Antibody variants against a Legionella response regulator

The target was a response regulator transcription factor from Legionella, possibly a single domain of it: MKKIKLYIVDDNEAICDALFLLLNSVYKDQLELKIFNHPAHFLQQYSPEWDGCLIVDMNIPSMSGLELVQEIKSNPCKLKIFMMSGSAKESIINTQLNYGIDEFIEKPFKTDLFLEKITNLI

The starting antibody Fv, numbered sequentially along each chain, was: VH: EVQLVQSGAEVKKPGSSVKVSCKASGGSLSDAILSWVRQAPGQGLEWMGVIAVTFDFTNYAQKFQGRVTITADESTSTAYMELSSLRSEDTAVYYCARKGYDSLSPSALAYWGQGTLVTVSS VL: NFMLTQPHSVSESPGKTVTISCTRSSGSSDPLVVQWYQQRPGSAPTTVIYDNSFRASGVPDRFSGSIDSSSNSASLTISGLKTEDEADYYCQSHDISTQSIVFGGGTKLTVL

The two are predicted to dock like this:
């Protein structure tokens, strides 16, 4: 049975908890979900063999989501990148094109749109 | 410190609906994970449902599916639980309860409202 | 879908130690994570233990929680019992498959 592999990097514990509830409710036993409250902890465990979708917050105090993506993309990377941000300005669109970001969503967002974008990536 | 203050006791007739409010003070609801729990006289705690306010995500216990609606109004910091098609068996104290920020479990309740007695009688 | 089973009542003398058990029914592969709530008569529940063993703010260190994964169970232990500890105690866990809260049936603690 094919597993849906999702990885979340966000220092906001409330967002992580809400995503845990939502994603497990939608994907149920097909879901393999890993949540990291710090980019460093993600990088410590990350392997280039990991596949699936990385959902990452742009605004992380210790290391931005963009810096995290740059770090893992310095080598071949199998992950699809889904970036969350508090702004959808034109500069964010340019960043997406330059760093291999596969999908982007501006906070606050509608849950249905968020799930649709994930489904299209996996 | 977050405090949850619920609306006052209600007496309802069978077949009617009740809407109980739960107002957060000392904090915002915007990132809240909040459950409704009821307790019939002399009985234990029974979970009714949850709202993750960030995503307007709701999930209801199967027993109440179709009769319960949980909502939140972020502008007033107030959550609501509405139970329809009331029966005498719905006589209970209804509690709202909010997840704490320190827990790893999305269902670890830390803050409890004072309870709202709903009596259903003809 | 699982159930949490607690003894209906326990009793012990002031100054002694009591342990309240909470056993999860078979069929769940979820990690066992248990919360404990205290409810005095006529009052709302209050949180005592979260995430198996962490005390909520203001809870005395004579309250402790533990799990035993091999027996699929959790325990709330209260040492140095005081008459003020007389209450109903509920264990609670999260069911990932249904994303729901499961409560145990509750245990009435009497301090004699």
């Amino acid at each position: 049975m094919k597993k849906i592999k999702l990885y979340i990097v966000d220092d906001n514990e409330a967002i992580c908890d809400a995503l845990f509830l939502l994603l497990n409710s939608v994907y149920k036993d097909q879901l393999e979900l890993k949540i990291f409250n710090h980019p460093a902890h993600f990088l410590q465990q990350y392997s280039p063999e990991w596949d699936g979708c990385l959902i990452v917050d742009m605004n992380i105090p210790s290391m931005s989501g963009l810096e995290l993506v740059q770090e893992i993309k310095s080598n071949p990377c199998k992950l699809k990148i889904f970036m969350m941000s508090g702004s959808a300005k034109e500069s964010i669109i340019n960043t997406q094109l330059n760093y291999g970001i596969d999908e982007f969503i501006e906070k606050p967002f509608k849950t249905d749109l968020f799930l649709e974008k994930i489904t299209n990536l996996i | 410190e977050v405090q949850l203050v619920q609306s006052g006791a209600e007496v309802k007739k069978p077949g009617s609906s009740v809407k109980v409010s739960c107002k957060a003070s000392g904090g915002s609801l915007s990132d809240a994970i909040l459950s409704w729990v009821r307790q019939a006289p002399g009985q234990g705690l029974e979970w009714m449902g949850v709202i993750a306010v960030t995503f307007d995500f709701t999930n209801y216990a199967q027993k109440f599916q179709g009769r319960v609606t949980i909502t939140a109004d972020e502008s007033t910091s107030t959550a609501y639980m509405e139970l329809s098609s009331l029966r005498s068996e719905d006589t209970a104290v209804y509690y709202c309860a909010r997840k704490g920020y320190d827990s790893l479990s999305p269902s670890a309740l830390a803050y409890w409202g004072q309870g709202t007695l709903v009596t259903v009688s003809s | 879908n699982f159930m949490l089973t607690q003894p209906h009542s326990v009793s012990e003398s002031p100054g002694k130690t009591v342990t309240i058990s909470c056993t999860r029914s078979s069929g769940s592969s979820d990690p066992l994570v248990v919360q404990w709530y205290q409810q005095r008569p006529g009052s709302a529940p209050t949180t005592v233990i979260y995430d198996n063993s962490f005390r909520a703010s203001g809870v005395p260190d004579r309250f402790s929680g533990s799990i035993d994964s091999s027996s699929n169970s959790a325990s709330l232990t209260i040492s140095g019992l005081k008459t003020e500890d007389e209450a109903d105690y509920y264990c609670q866990s999260h069911d990932i498959s249904t994303q729901s809260i499961v409560f145990g049936g509750g245990t009435k603690l009497t301090v004699l």

Nothing here was measured experimentally; both the structures and the effects on binding were computed predictions.

Round 1. The edit L:I101F left the binder neither more nor less potent in predicted binding. (L: marks the light chain, H: the heavy chain, and bare residues belong to the target.) In CDR-L3, the isoleucine had made no steady contact, and the phenylalanine only grazed L21. L:H94 gained contact with F20 while H:P106 lost it, perhaps an even trade. The starting design remained the baseline, the best design so far.

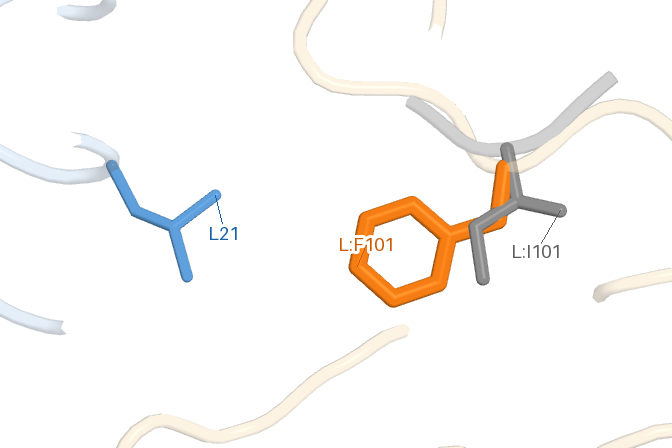
L:I101F is shown beside target L21, with the old side chain gray, the new one orange and the target residue blue. Here and below, any dashes link polar atoms that lie close in one sampled model; the text counts only contacts that most of the models share.

Round 2. With H:F55Y, the binder was predicted to grip the target far worse. This CDR-H2 phenylalanine had rested against A18, L19 and F109, with a backbone hydrogen bond to T111. The variant could not be placed reliably on the target, so its contacts were unknown. Tyrosine adds only a hydroxyl, which may have been costly to bury among nonpolar side chains. The edit was dropped.

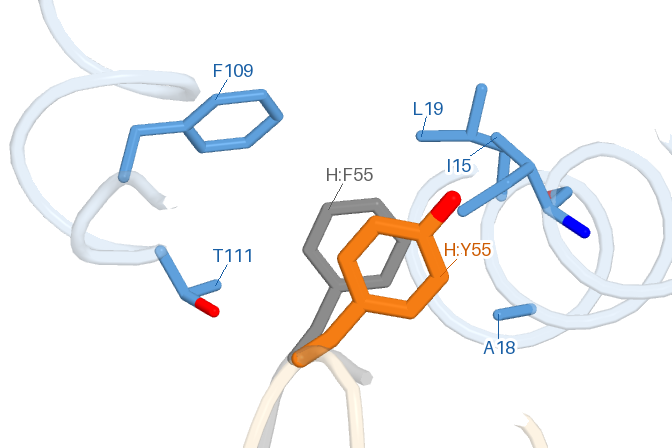
H:F55Y is laid onto the earlier design's pose, near target I15, A18, L19, F109 and T111.

Round 3. So here was the deal with H:D31Y: its predicted binding was far worse. The aspartate, in CDR-H1, had leaned on A14, and the variant gave no trustworthy binding arrangement. A bulky ring may have been awkward there, but the contacts did not settle the cause. The aspartate stayed.

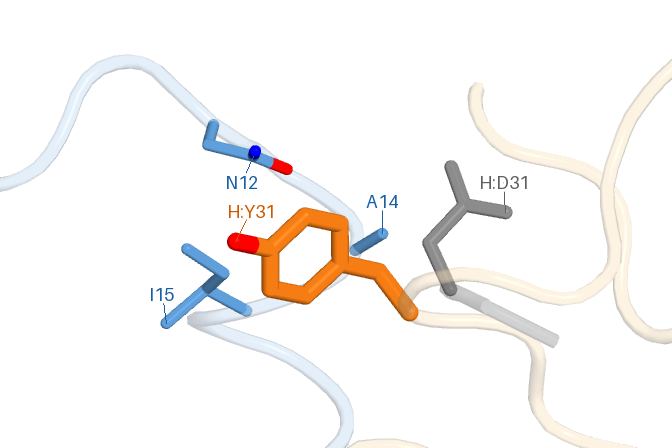
H:D31Y is shown with target N12, A14 and I15.

Round 4. As a variant of the baseline, L:Q99I was a far weaker predicted binder. This CDR-L3 glutamine had hydrogen-bonded to the backbone of F20 and L21 while lying against L21, N24 and S25. No dependable pose emerged for the variant. An isoleucine side chain cannot form hydrogen bonds, so losing that polar anchor was a plausible cause. The glutamine was kept.

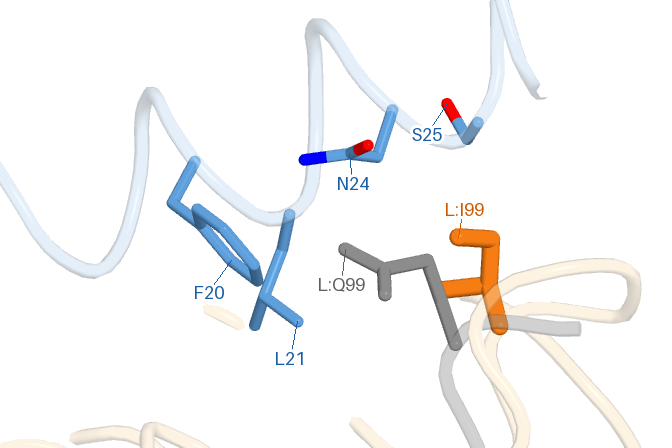
L:Q99I is shown with target F20, L21, N24 and S25.

Round 5. H:F55M was about neutral for predicted binding. Methionine preserved the phenylalanine's contacts with A18, L19 and F109 and the backbone hydrogen bond to T111, although H:D31 lost touch with A14. That suggested the site needed a nonpolar side chain but could do without a ring. The baseline did not change.

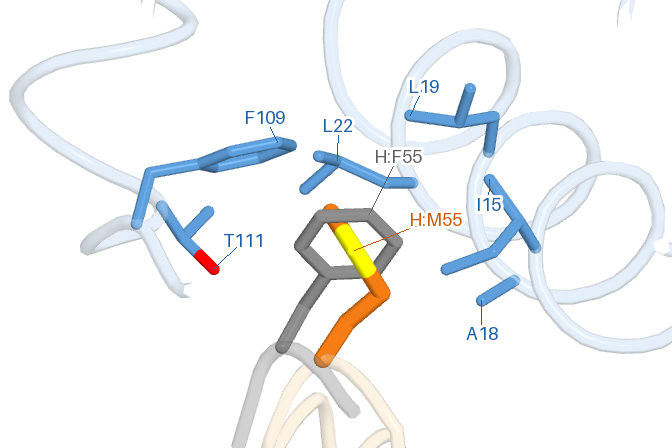
H:F55M is shown among target I15, A18, L19, L22, F109 and T111.

Round 6. For the binder carrying H:F55L, modelled association with the target was favored over the baseline. Leucine still met A18, L19 and F109, and the gain came despite the loss of the hydrogen bond to T111. Its compact, branched shape may have fitted this hydrophobic patch better, though the contacts alone did not show why. The edit entered the baseline.

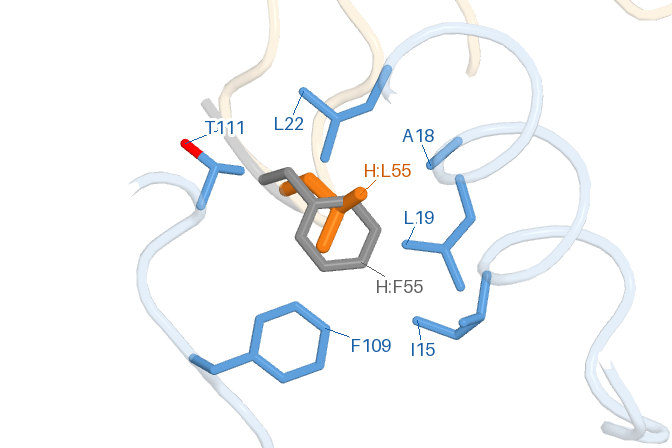
H:F55L is shown among target I15, A18, L19, L22, F109 and T111.

Round 7. H:T54I rendered the binder more potent in predicted binding. Next door in CDR-H2, threonine had touched I15, whereas isoleucine reached both A14 and I15. Isoleucine branches as threonine does but has an ethyl group in place of the hydroxyl, so it probably covered more of the helix's nonpolar surface. The edit was carried forward with H:F55L.

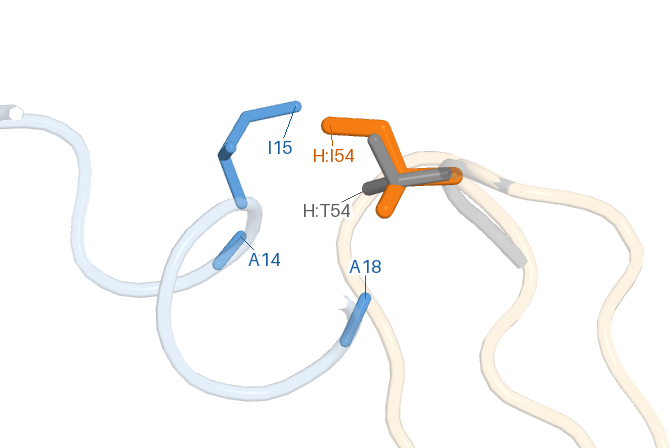
H:T54I is shown with target A14, I15 and A18.

Round 8. With H:P106V, the binder was expected to grip the target better. In the baseline, this CDR-H3 proline lay against D17, F20 and L21, and valine had the same partners, so the contacts did not explain the gain. Releasing proline's backbone constraint may have let the loop settle more comfortably. The valine joined the baseline.

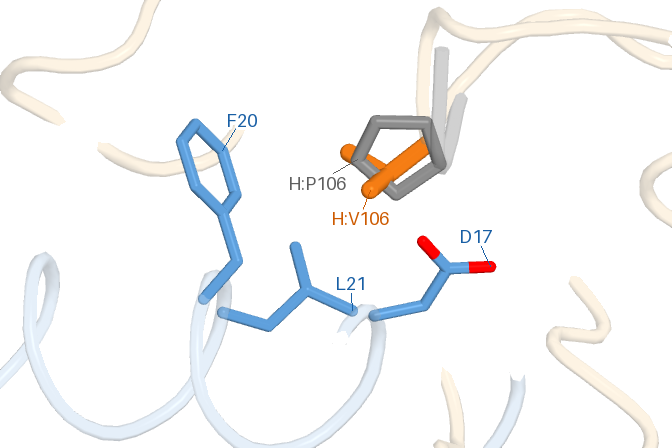
H:P106V is shown with target D17, F20 and L21.

Round 9. Here was the story with L:Q99F: it was predicted to bind worse. Glutamine had touched F20, L21, N24 and S25 and hydrogen-bonded to the target backbone, while phenylalanine kept only the contact with L21. Together with the isoleucine result, this suggested that nonpolar bulk could not stand in for the amide. The edit was set aside.

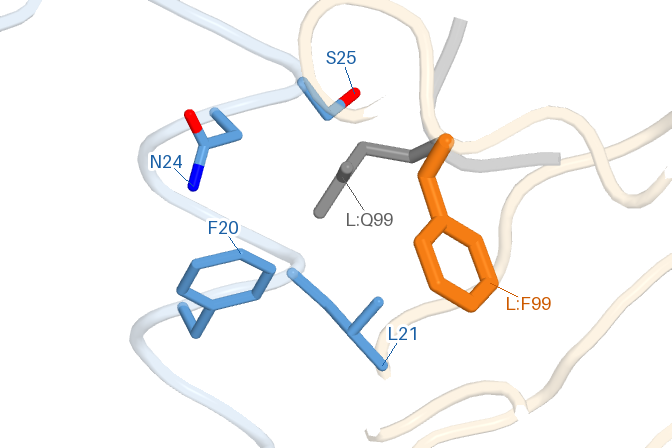
L:Q99F is shown with target F20, L21, N24 and S25.

Round 10. As a variant of the baseline, H:L55K was computed to be a far weaker binder. Leucine had by then nestled against A18, L19, F109 and T111, but the lysine variant found no convincing placement. Burying a charge there would probably be expensive, in line with the poor showing of tyrosine's hydroxyl and the tolerance of methionine. Leucine stayed.

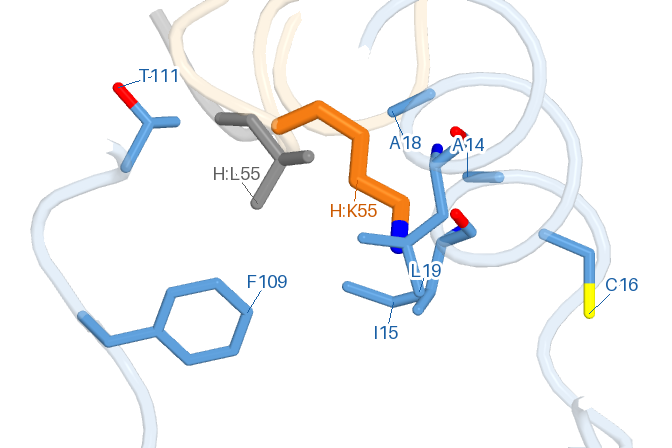
H:L55K is laid onto the earlier design's pose, near target residues including A18, L19, F109 and T111.

Round 11. L:I101F, tried on the updated baseline, was favorable for predicted binding. Where isoleucine had lacked a steady partner, the ring now sat against L21. L:H94 again gained contact with F20, this time with no loss elsewhere. The valine at H:106 may have made the difference from round 1, but the baseline had also changed at H:54 and H:55, so none could be singled out. The edit was kept.

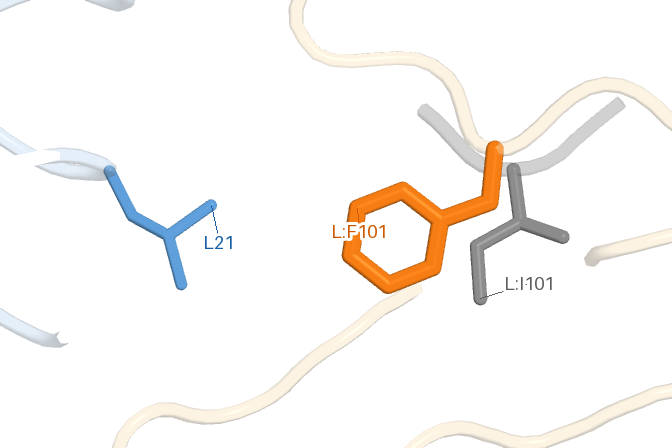
L:I101F is shown beside target L21.

Round 12. For the binder carrying H:I54F, predicted association was strongly disfavored relative to the baseline. Phenylalanine held on to I15 but gave up the isoleucine's contact with A14. Elsewhere, H:D31 picked up A14 and H:L55 reached L22. The ring may have been too large to lie snugly on the helix, although these modest shifts hardly explained so large a drop. Isoleucine was retained.

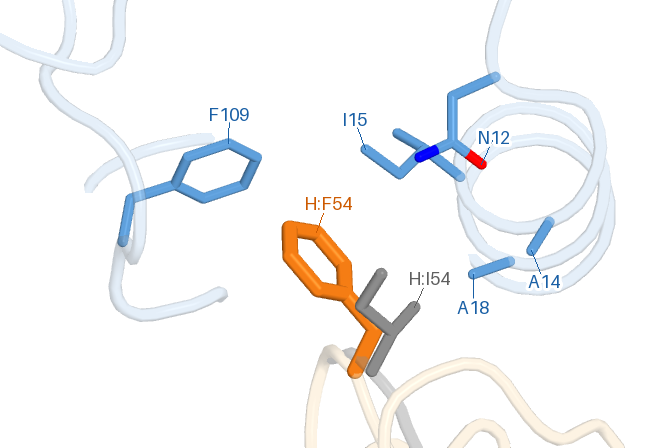
H:I54F is shown with target N12, A14, I15, A18 and F109.

Round 13. H:D31Y, on this later baseline, rendered the binder less potent in the predictions. Aspartate had only brushed A14, whereas tyrosine pressed against it. Meanwhile, H:I54 lost A14 and H:L55 gained L22. Competition with H:I54 may have contributed, but tyrosine had also fared poorly before that isoleucine arrived, which suggested a broader problem with bulk here. The edit was dropped.

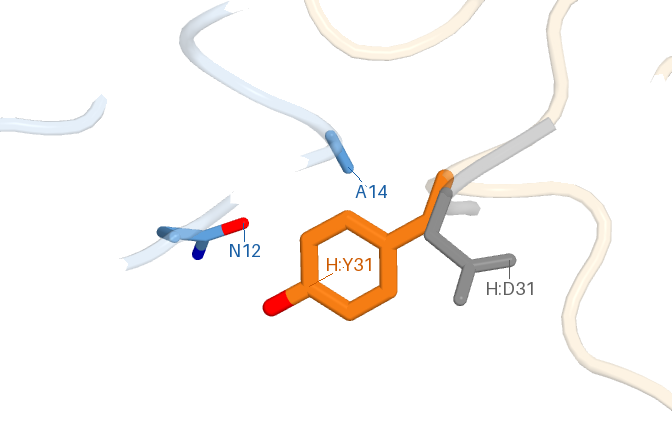
H:D31Y is shown with target N12 and A14.

Round 14. With H:F57W, the binder's modelled grip was about the same. This CDR-H2 phenylalanine had covered L21, L22 and S25, and tryptophan kept the leucines but not the serine. L:Q99 also lost its hydrogen bond to the F20 backbone and its contact with N24. The broader ring may have offset those losses, but the baseline kept phenylalanine.

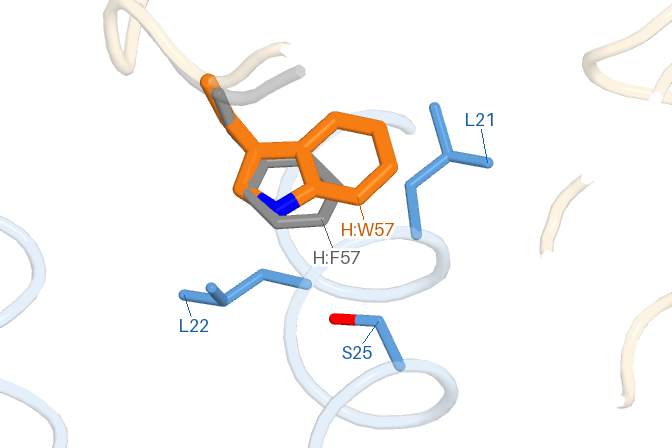
H:F57W is shown with target L21, L22 and S25.

Round 15. And the deal with H:I33Y was that predicted binding became far worse. This CDR-H1 isoleucine had sat against D17 and L21, and the variant yielded no reliable pose. Tyrosine may have crowded a stretch of helix that other loops also contacted, including CDR-H3, where H:K99 formed a salt bridge with D17. The baseline stood.

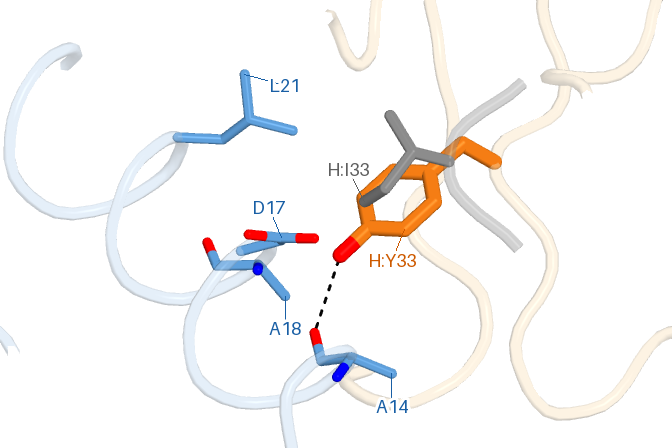
H:I33Y is shown with target A14, D17, A18 and L21.

The best design of the series carried H:F55L, H:T54I, H:P106V and L:I101F. Its predicted binding was far better than the start's, and its interface was modelled with confidence.

Its sequence was: VH: EVQLVQSGAEVKKPGSSVKVSCKASGGSLSDAILSWVRQAPGQGLEWMGVIAVILDFTNYAQKFQGRVTITADESTSTAYMELSSLRSEDTAVYYCARKGYDSLSVSALAYWGQGTLVTVSS VL: NFMLTQPHSVSESPGKTVTISCTRSSGSSDPLVVQWYQQRPGSAPTTVIYDNSFRASGVPDRFSGSIDSSSNSASLTISGLKTEDEADYYCQSHDISTQSFVFGGGTKLTVL

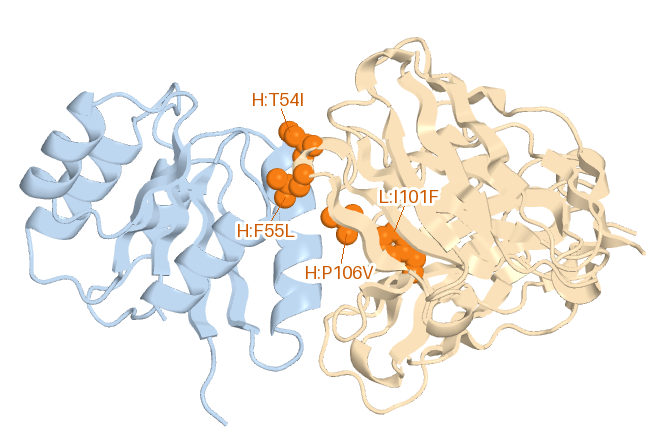
The whole final complex is shown with the target pale blue, the binder pale orange and the side chains that differ from the start as orange spheres.

So what did this target want from a binder? The predictions favored close nonpolar coverage of the helical surface from A14 to S25. Medium-sized, branched side chains did best in the heavy-chain contacts at H:I54 against A14 and I15, H:L55 against A18, L19, F109 and T111, H:I33 against D17 and L21, and H:V106 against D17, F20 and L21. Aromatic rings suited H:57 and, in the later background, L:101, both meeting L21.

The favored model also held polar anchors, with the amide of L:Q99 on the backbone of F20 and L21, and the positive charge of H:K99 paired with D17. H:A52 met A18, while L:H94 and L:I96 met F20, though neither these residues nor H:K99 were varied.

The predictions argued against a hydroxyl-bearing ring or a positive charge at H:55, bulky aromatics at H:31, H:33 and H:54, and nonpolar replacements for L:Q99.